We begin with a 118-residue nanobody, modelled against a copper chaperone from Rhodobacterales. It sits across a loop and the neighbouring strands of the target, using its framework as well as its three CDR loops.

Here is the target: MITFNVPEMNCGHCTAKIAQSVQQTDPTALLSFDLTSRQVEIDSADDGDVLLSAIKLAGFEATPA

And here is the starting nanobody: EVQLVESGGGLVQPGGSLTLSCAASGSLFSLYRMAWYRQAPGKKRELVAGISTSGIAKYMDSVKGRFTISRDNAKNSVYLQMNSLRAEDTAVYYCAAQAILDPSRHYWGQGTLVTVSS

Structure prediction before any mutation:
């Protein structure tokens, strides 16, 4: 499980875009979103760098938590 | 709602094999991503392997080449074939499901114990 801070993630549209991008990279990924803390938790066999790139491709800044 | 029941755990010697099964109850199993997790004593639960709704499988490096995840949508079941078992594989193994369109629909089984010991 890898957690990312996504400061601009503030709504369901944001989480949908992130989920779509991550799932195109890893269709097996399991995701949990917390809009209060602006964090996404991702369980995936892919490396954190791959997952971070997928979040950025969706249009969001992200840093490992 | 989905209920998950794992089975197949037990005591096995190093180098041995076990097959875990997870039976899902409820509708729309084919719309769920499935995964196996494990939790060793005193450690956090960790992902072992995942399988997509279409059958694409991915594995954590620690089990790649030794474990195989598969699913049978007709039987509402997911399996974990564990080969070349090591002492470090000793854990409670959990089946998990998450709906493809709603991450809040995330369900866990009660777990099945696998002990690898000589």
């Amino acid at each position: 499980m890898i957690t990312f801070n996504v400061p601009e993630m503030n709504c369901g549209h944001c989480t949908a875009k992130i989920a779509q991008s991550v799932q195109q990279t890893d269709p097996t990924a399991l995701l949990s979103f917390d809009l209060t803390s602006r964090q996404v938790e991702i369980d995936s066999a892919d490396d954190g760098d791959v997952l971070l790139s997928a979040i950025k491709l969706a249009g969001f800044e992200a840093t490992p938590a | 709602e989905v209920q998950l029941v794992e089975s197949g755990g037990g005591l096995v010697q190093p180098g041995g094999s076990l097959t875990l099964s997870c039976a899902a109850s409820g509708s729309l199993f084919s719309l769920y991503r499935m995964a196996w997790y494990r939790q060793a004593p005193g450690k956090k639960r960790e992902l072992v392997a995942g399988i997509s709704t279409s059958g694409i499988a991915k594995y954590m490096d620690s089990v790649k080449g030794r474990f195989t995840i598969s699913r049978d949508n007709a039987k509402n079941s997911v399996y974990l074939q564990m080969n070349s078992l090591r002492a470090e594989d000793t854990a409670v193994y959990y089946c998990a499901a998450q709906a493809i369109l709603d991450p809040s629909r995330h369900y866990w089984g009660q777990g099945t114990l696998v002990t690898v010991s000589s």

Residues are numbered sequentially along each chain, not by an antibody scheme. The structures and outcomes we will discuss are all computed predictions, and none has been checked by experiment.

The binder's S52 and I56 rest against target P27, while its K58 pairs with the target's acidic D26 and D46. In CDR1, R33 hydrogen-bonds to target Q23 and the backbone of P27. Framework residues Y37, L47 and M60 cover the target from D43 to A45. From CDR3, Q98 meets target L30 and L31, and P103 meets target F33. Each variant makes one mutation in the binder and is compared with the incumbent, the best design so far.

We start with Q98R, which is predicted to bind worse than the starting design. The glutamine lies against target L30 and hydrogen-bonds to the backbone of L31. With arginine, the complex cannot be placed reliably, so we can only infer that a longer, charged side chain suits this spot less well.

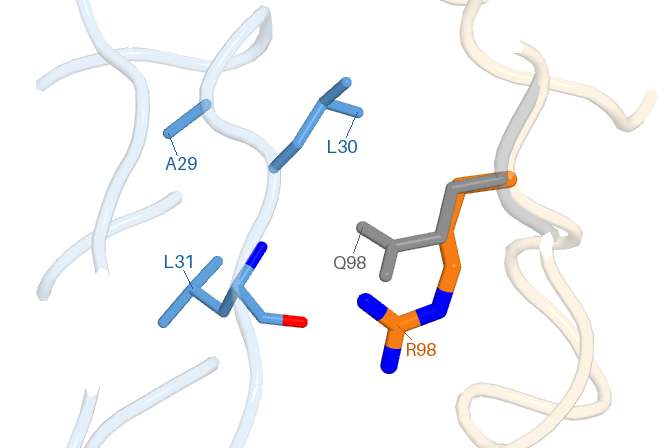
Q98R laid onto the earlier design's pose, with the old side chain in gray, the new one in orange, and target A29, L30 and L31 in blue. Throughout, dashed lines are the polar contacts of just the one model drawn; the description keeps to bonds found in a majority of the models.

In CDR2, S52M makes the modelled interaction much weaker. Serine fits against target P27, whereas the methionine variant has no dependable binding geometry. There may simply be too little room beside that proline ring for a long side chain.

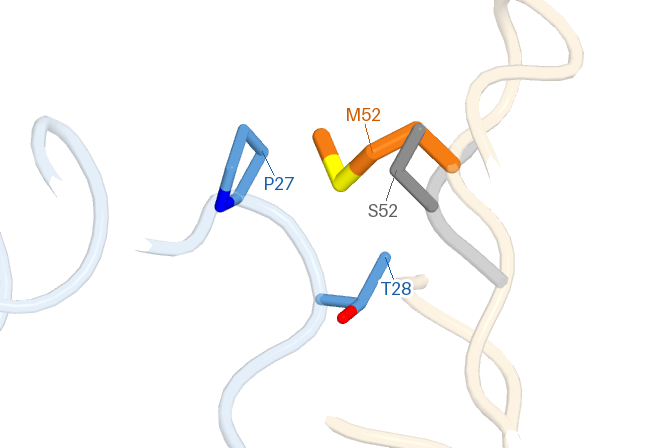
S52M, with target P27 and T28.

Q98Y gives a far poorer predicted binder. We have no trustworthy model of what replaces the glutamine's contacts with target L30 and L31, but a rigid aromatic ring would plausibly struggle to approach the backbone as an amide does.

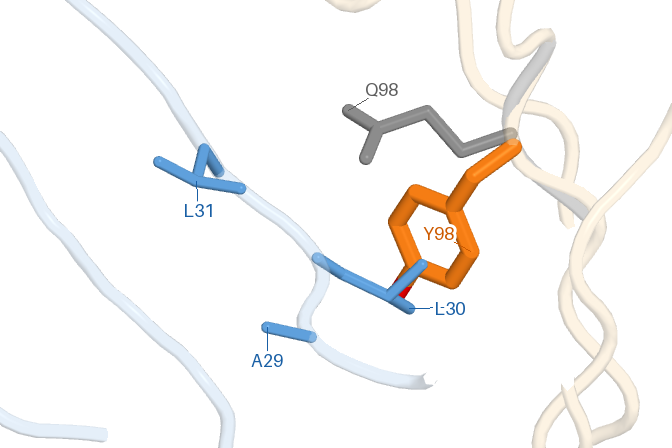
Q98Y laid onto the earlier design's pose, with target A29, L30 and L31.

Further along CDR3 comes P103L, and the modelled interface improves greatly. Leucine sits against target F33, just as proline did. Elsewhere, binder H106 gains contact with target L30, and binder R33 lets go of target T28. Leucine may offer the phenylalanine a better hydrophobic surface, or removing proline may let the loop settle differently. This variant becomes the incumbent.

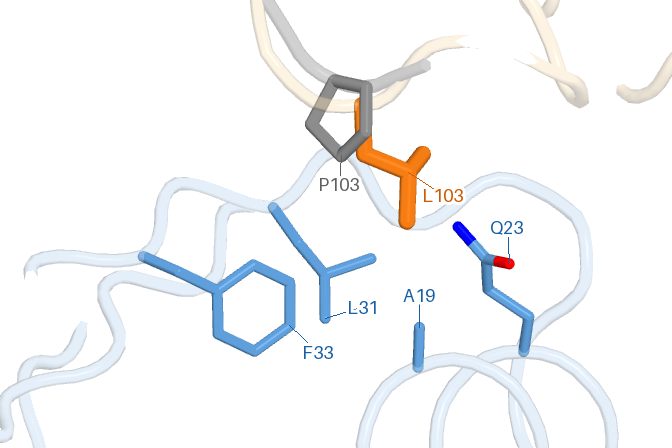
P103L, with target A19, Q23, L31 and F33.

On that background, Q98E is predicted to bind far worse. Glutamate has nearly the shape of glutamine, yet no convincing complex emerges. Its charged side chain cannot donate a hydrogen bond, so if the glutamine donates one to the backbone carbonyl of target L31, glutamate would be a poor substitute.

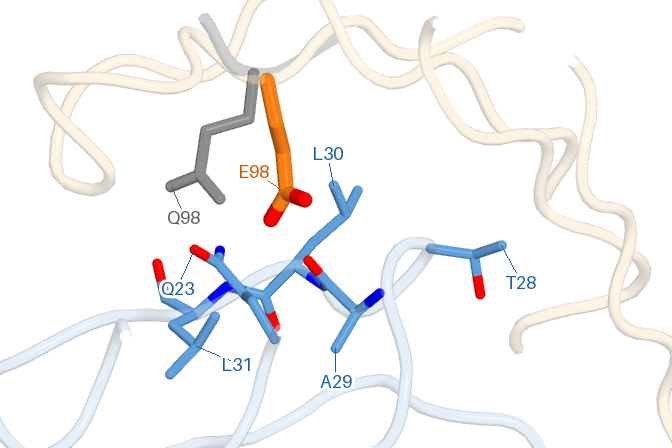
Q98E laid onto the earlier design's pose, with target Q23 and T28 through L31.

With G50S, in CDR2, the modelled interface deteriorates sharply. Glycine only grazes target T28, and the serine variant's placement is uncertain. Perhaps even a small side chain crowds this site, or the binder needs glycine's backbone freedom.

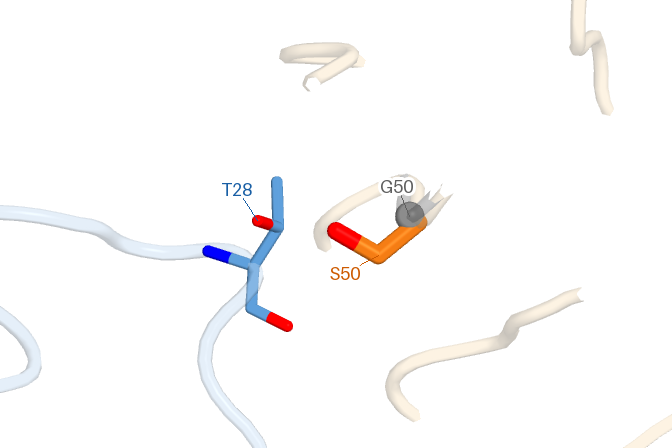
G50S laid onto the earlier design's pose, with target T28.

Y59V leaves predicted binding about the same. Tyrosine and valine alike only brush target A45, which may explain the tolerance. The binder's neighbouring K58 picks up contact with A45 to no evident benefit, and the incumbent keeps its tyrosine.

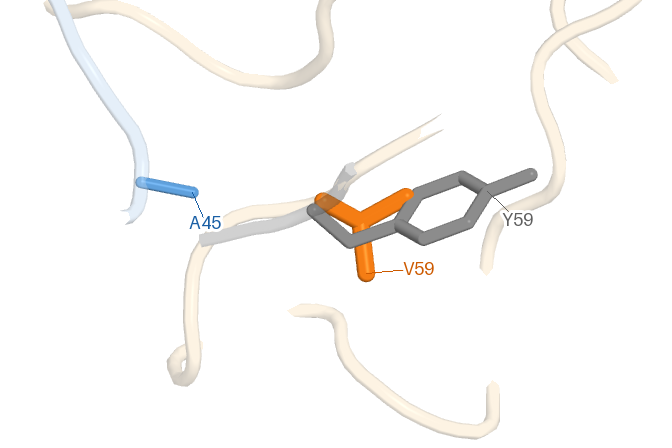
Y59V, with target A45.

Now take Q98K, for which the modelled interaction gets much weaker. Lysine can donate hydrogen bonds, but it yields no reliable arrangement against target L30 and L31. Being a donor is apparently not enough, and glutamine's shape and neutrality may matter too.

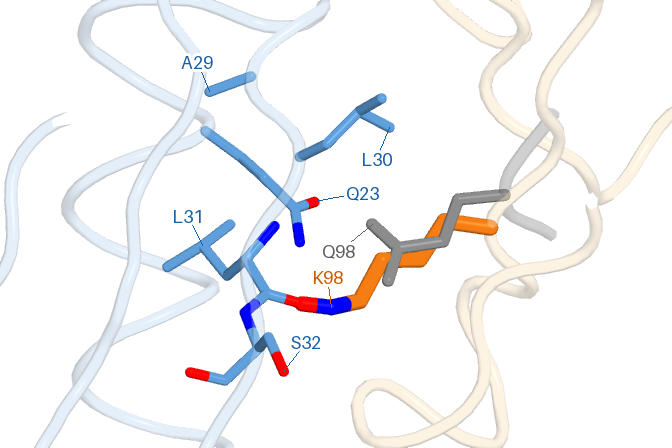
Q98K, with target Q23 and A29 through S32.

R105P, in CDR3, is a much poorer predicted binder. Neither side chain holds a lasting contact with the target, but other contacts shift. Binder R33 moves its backbone hydrogen bond from target P27 to A29 and touches T28 again, while binder L47 loses target D43. Proline may constrain the loop in a way that reseats the nanobody.

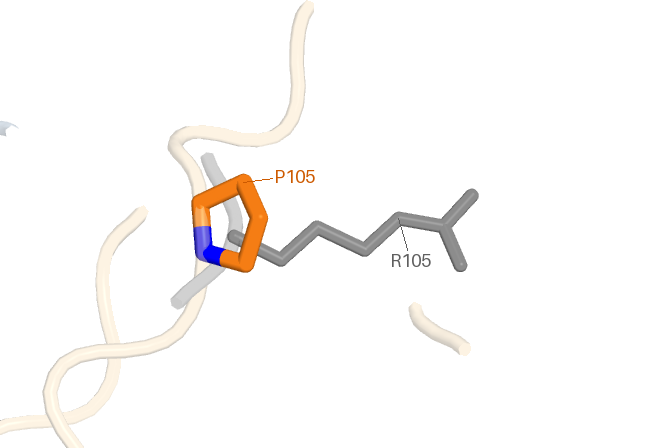
R105P, with no target residue near enough to be drawn.

We meet Q98Y again, now alongside L103, and it is predicted to bind far worse than the incumbent. As before, the glutamine's contacts with target L30 and L31 give way to an uncertain complex. The leucine does not seem to make this site any more welcoming to a ring.

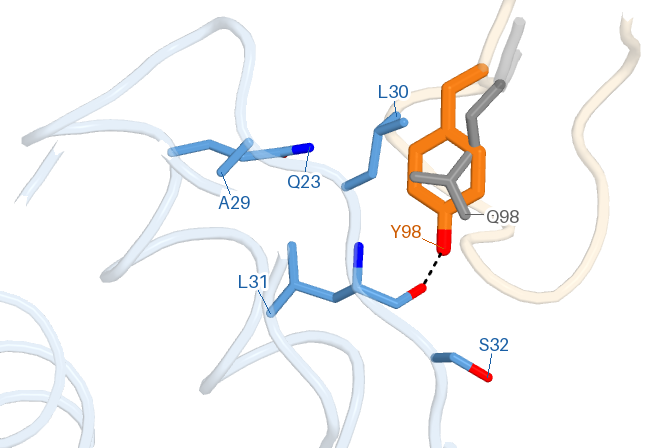
Q98Y, with target Q23 and A29 through S32.

In the same loop, D102N is a poorer predicted binder. Neither aspartate nor asparagine engages the target consistently, and binder H106 actually gains a hydrogen bond to the backbone of target L31. The contacts do not explain this result.

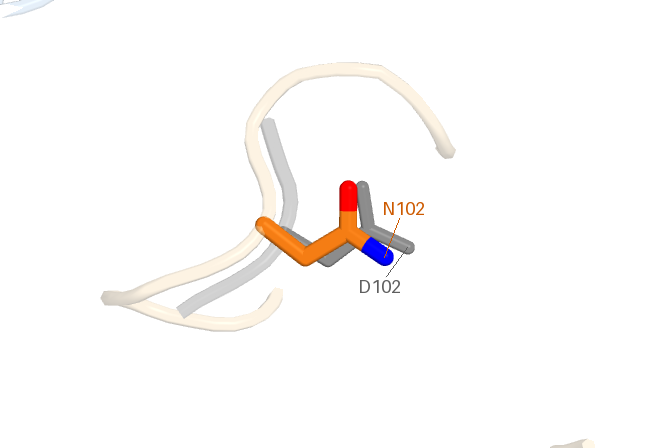
D102N, with no target residue close enough to appear.

G50L makes the modelled interaction much weaker. Where glycine lightly touches target T28, leucine leaves us without a credible binding arrangement. A small polar residue and a larger hydrophobic one have now fared alike, which suggests a problem of space or backbone shape more than polarity.

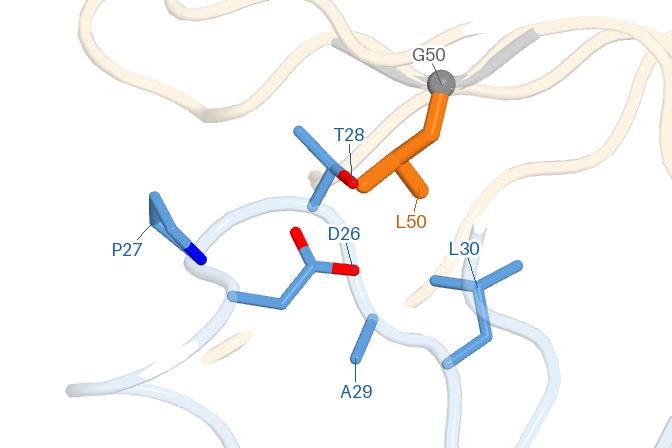
G50L laid onto the earlier design's pose, with target D26 through L30.

With K58N, the modelled interface deteriorates. Lysine lies along target D26 and T28 and forms salt bridges with D26 and D46. Asparagine hydrogen-bonds to D26 and touches T28 and A45, but both salt bridges are gone. A short, neutral amide probably cannot stand in for a positive charge between these acidic loop residues.

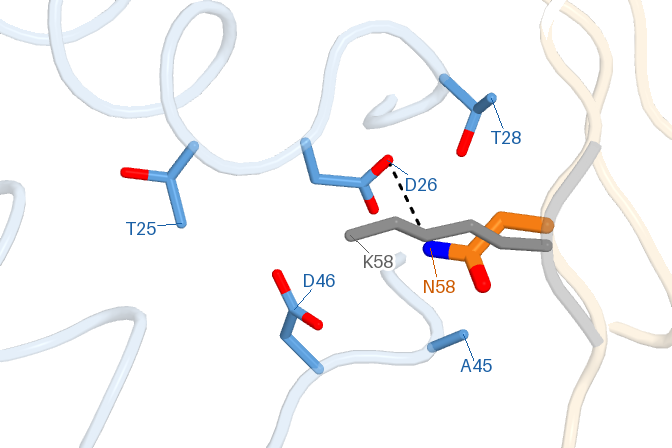
K58N, with target T25, D26, T28, A45 and D46.

Over in CDR1, M34V is a better predicted binder. Neither methionine nor valine makes a sustained contact with the target. Next door, however, binder A35 now meets target L30, and binder H106 gains a hydrogen bond to the backbone of target L31. The effect looks indirect, with the smaller, branched side chain perhaps adjusting how the nanobody presents its binding face. That hydrogen bond also appears with D102N, so it is unlikely to be the whole explanation. The incumbent now carries M34V and P103L.

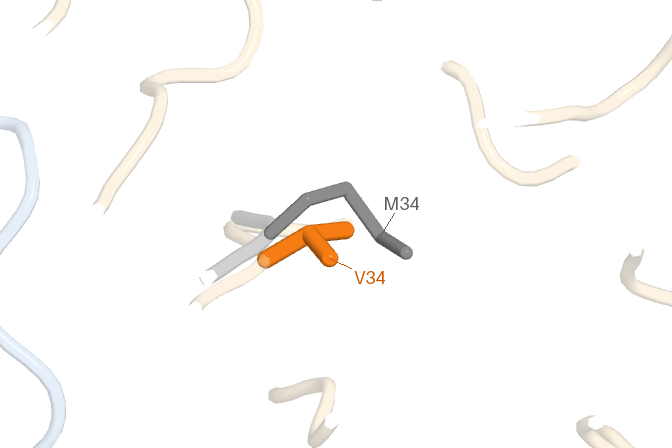
M34V, with no target residue within drawing range.

Also in CDR1, the binder's L28F leaves the modelled interaction essentially unchanged. Neither leucine nor phenylalanine stays in touch with the target, so the larger ring presumably has nothing to work with. We keep the incumbent.

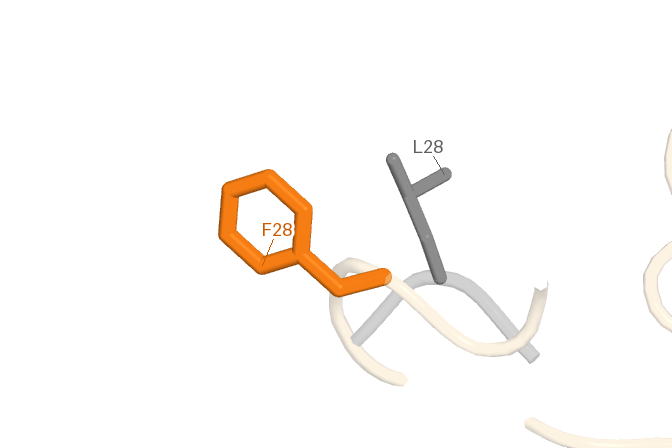
L28F, with no target residue near enough to be shown.

Back in CDR3, H106K is predicted to bind far better. Histidine rests on target L30 and hydrogen-bonds to the backbone of L31. Lysine keeps the L30 contact and exchanges that hydrogen bond for one to target S32, while adding salt bridges to target E41 and D43. Binder Y37 loses its contact with L30. Lysine seems well matched to these strands, with a hydrocarbon stem for the leucine and a charged tip for the acids nearby. H106K joins the other two mutations in the incumbent.

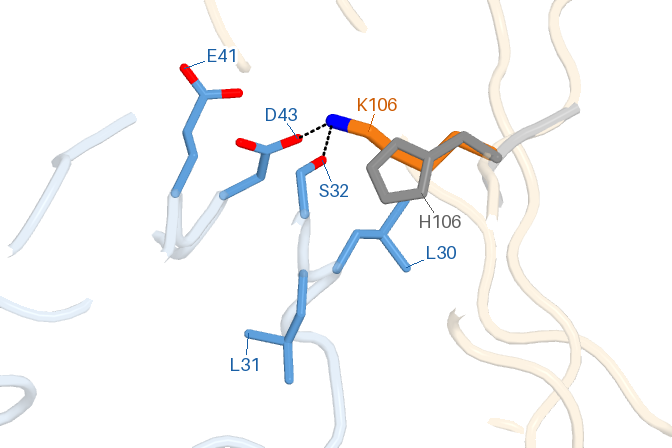
H106K, with target L30, L31, S32, E41 and D43.

With A96R, the modelled interaction gets weaker. Alanine scarcely reaches target L30, whereas arginine lies against it and forms a salt bridge with target D43. But binder A35 and K106 both lose L30, and binder Y37 loses a contact with target M1, although binder R33 regains target T28. The arginine may be crowding a patch that K106 already serves, so its new salt bridge comes at its neighbours' expense.

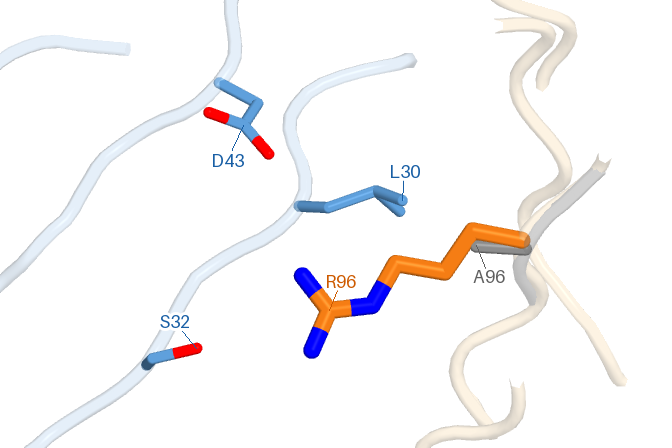
A96R, with target L30, S32 and D43.

Q98N gives a far poorer predicted binder. In this incumbent, the glutamine's contact is its hydrogen bond to the backbone of target L31. Asparagine keeps such a bond and also touches target L30. Binder L103 gains contact with target A19, while binder R33 loses L30. These changes do not readily account for so large an effect, though an amide one carbon shorter may reach the backbone only by straining the loop.

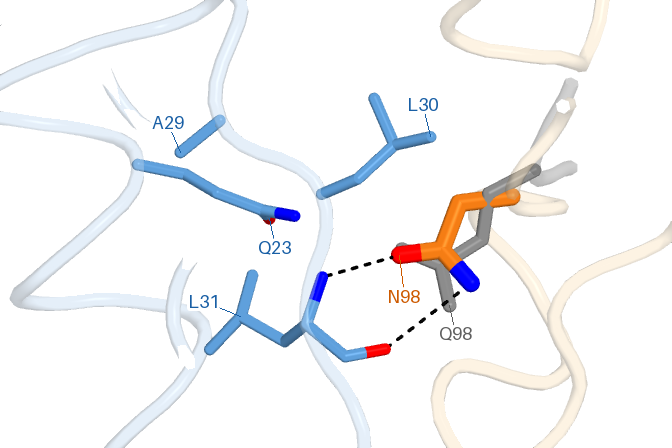
Q98N, with target Q23, A29, L30 and L31.

The best design overall therefore carries M34V, P103L and H106K. It is predicted to bind far better than the starting nanobody, and its interface is modelled with confidence.

Here is its sequence: EVQLVESGGGLVQPGGSLTLSCAASGSLFSLYRVAWYRQAPGKKRELVAGISTSGIAKYMDSVKGRFTISRDNAKNSVYLQMNSLRAEDTAVYYCAAQAILDLSRKYWGQGTLVTVSS

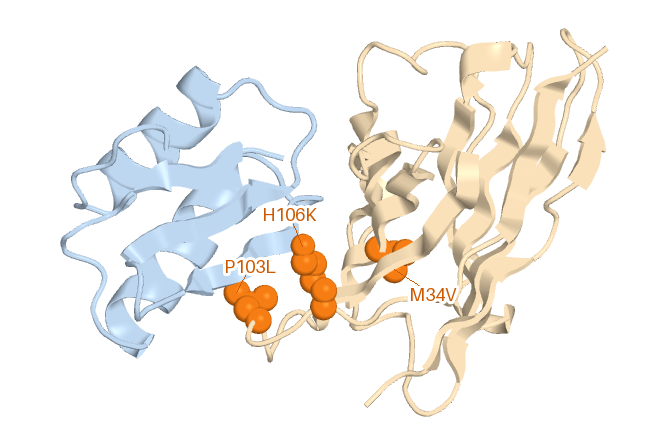
The whole final complex, with the target in pale blue, the binder in pale orange, and the side chains of V34, L103 and K106 as orange spheres.

So what does this target want from a binder? The predictions favor a lysine at each of its two acidic patches: binder K58 for target D26 and D46, and binder K106 for target E41 and D43. They also favor glutamine at binder position 98, hydrogen-bonded to the backbone of target L31, over every charged, aromatic or shorter replacement tried. Around these, binder R33, A35 and K106 cover target L30, while Y37, L47 and M60 lie along target D43 to A45, although the variants do not test those framework residues, R33 or A35.

Facing the target's P27 and T28, the predictions favor small residues, with glycine at binder position 50 and serine at 52. They prefer leucine to proline at 103 and valine to methionine at 34, possibly for shaping the binding face, since neither is among the final design's steady contacts. Binder positions 28 and 59 appear indifferent to the mutations tried.

The same predictions argue against bulk beside the target's P27 loop, an arginine at binder position 96 competing with K106, and proline at 105 or asparagine at 102, even though those last two sites make no lasting contact. They favor positive charge where it can reach the target's acids while leaving most of the packing around target L30 in place.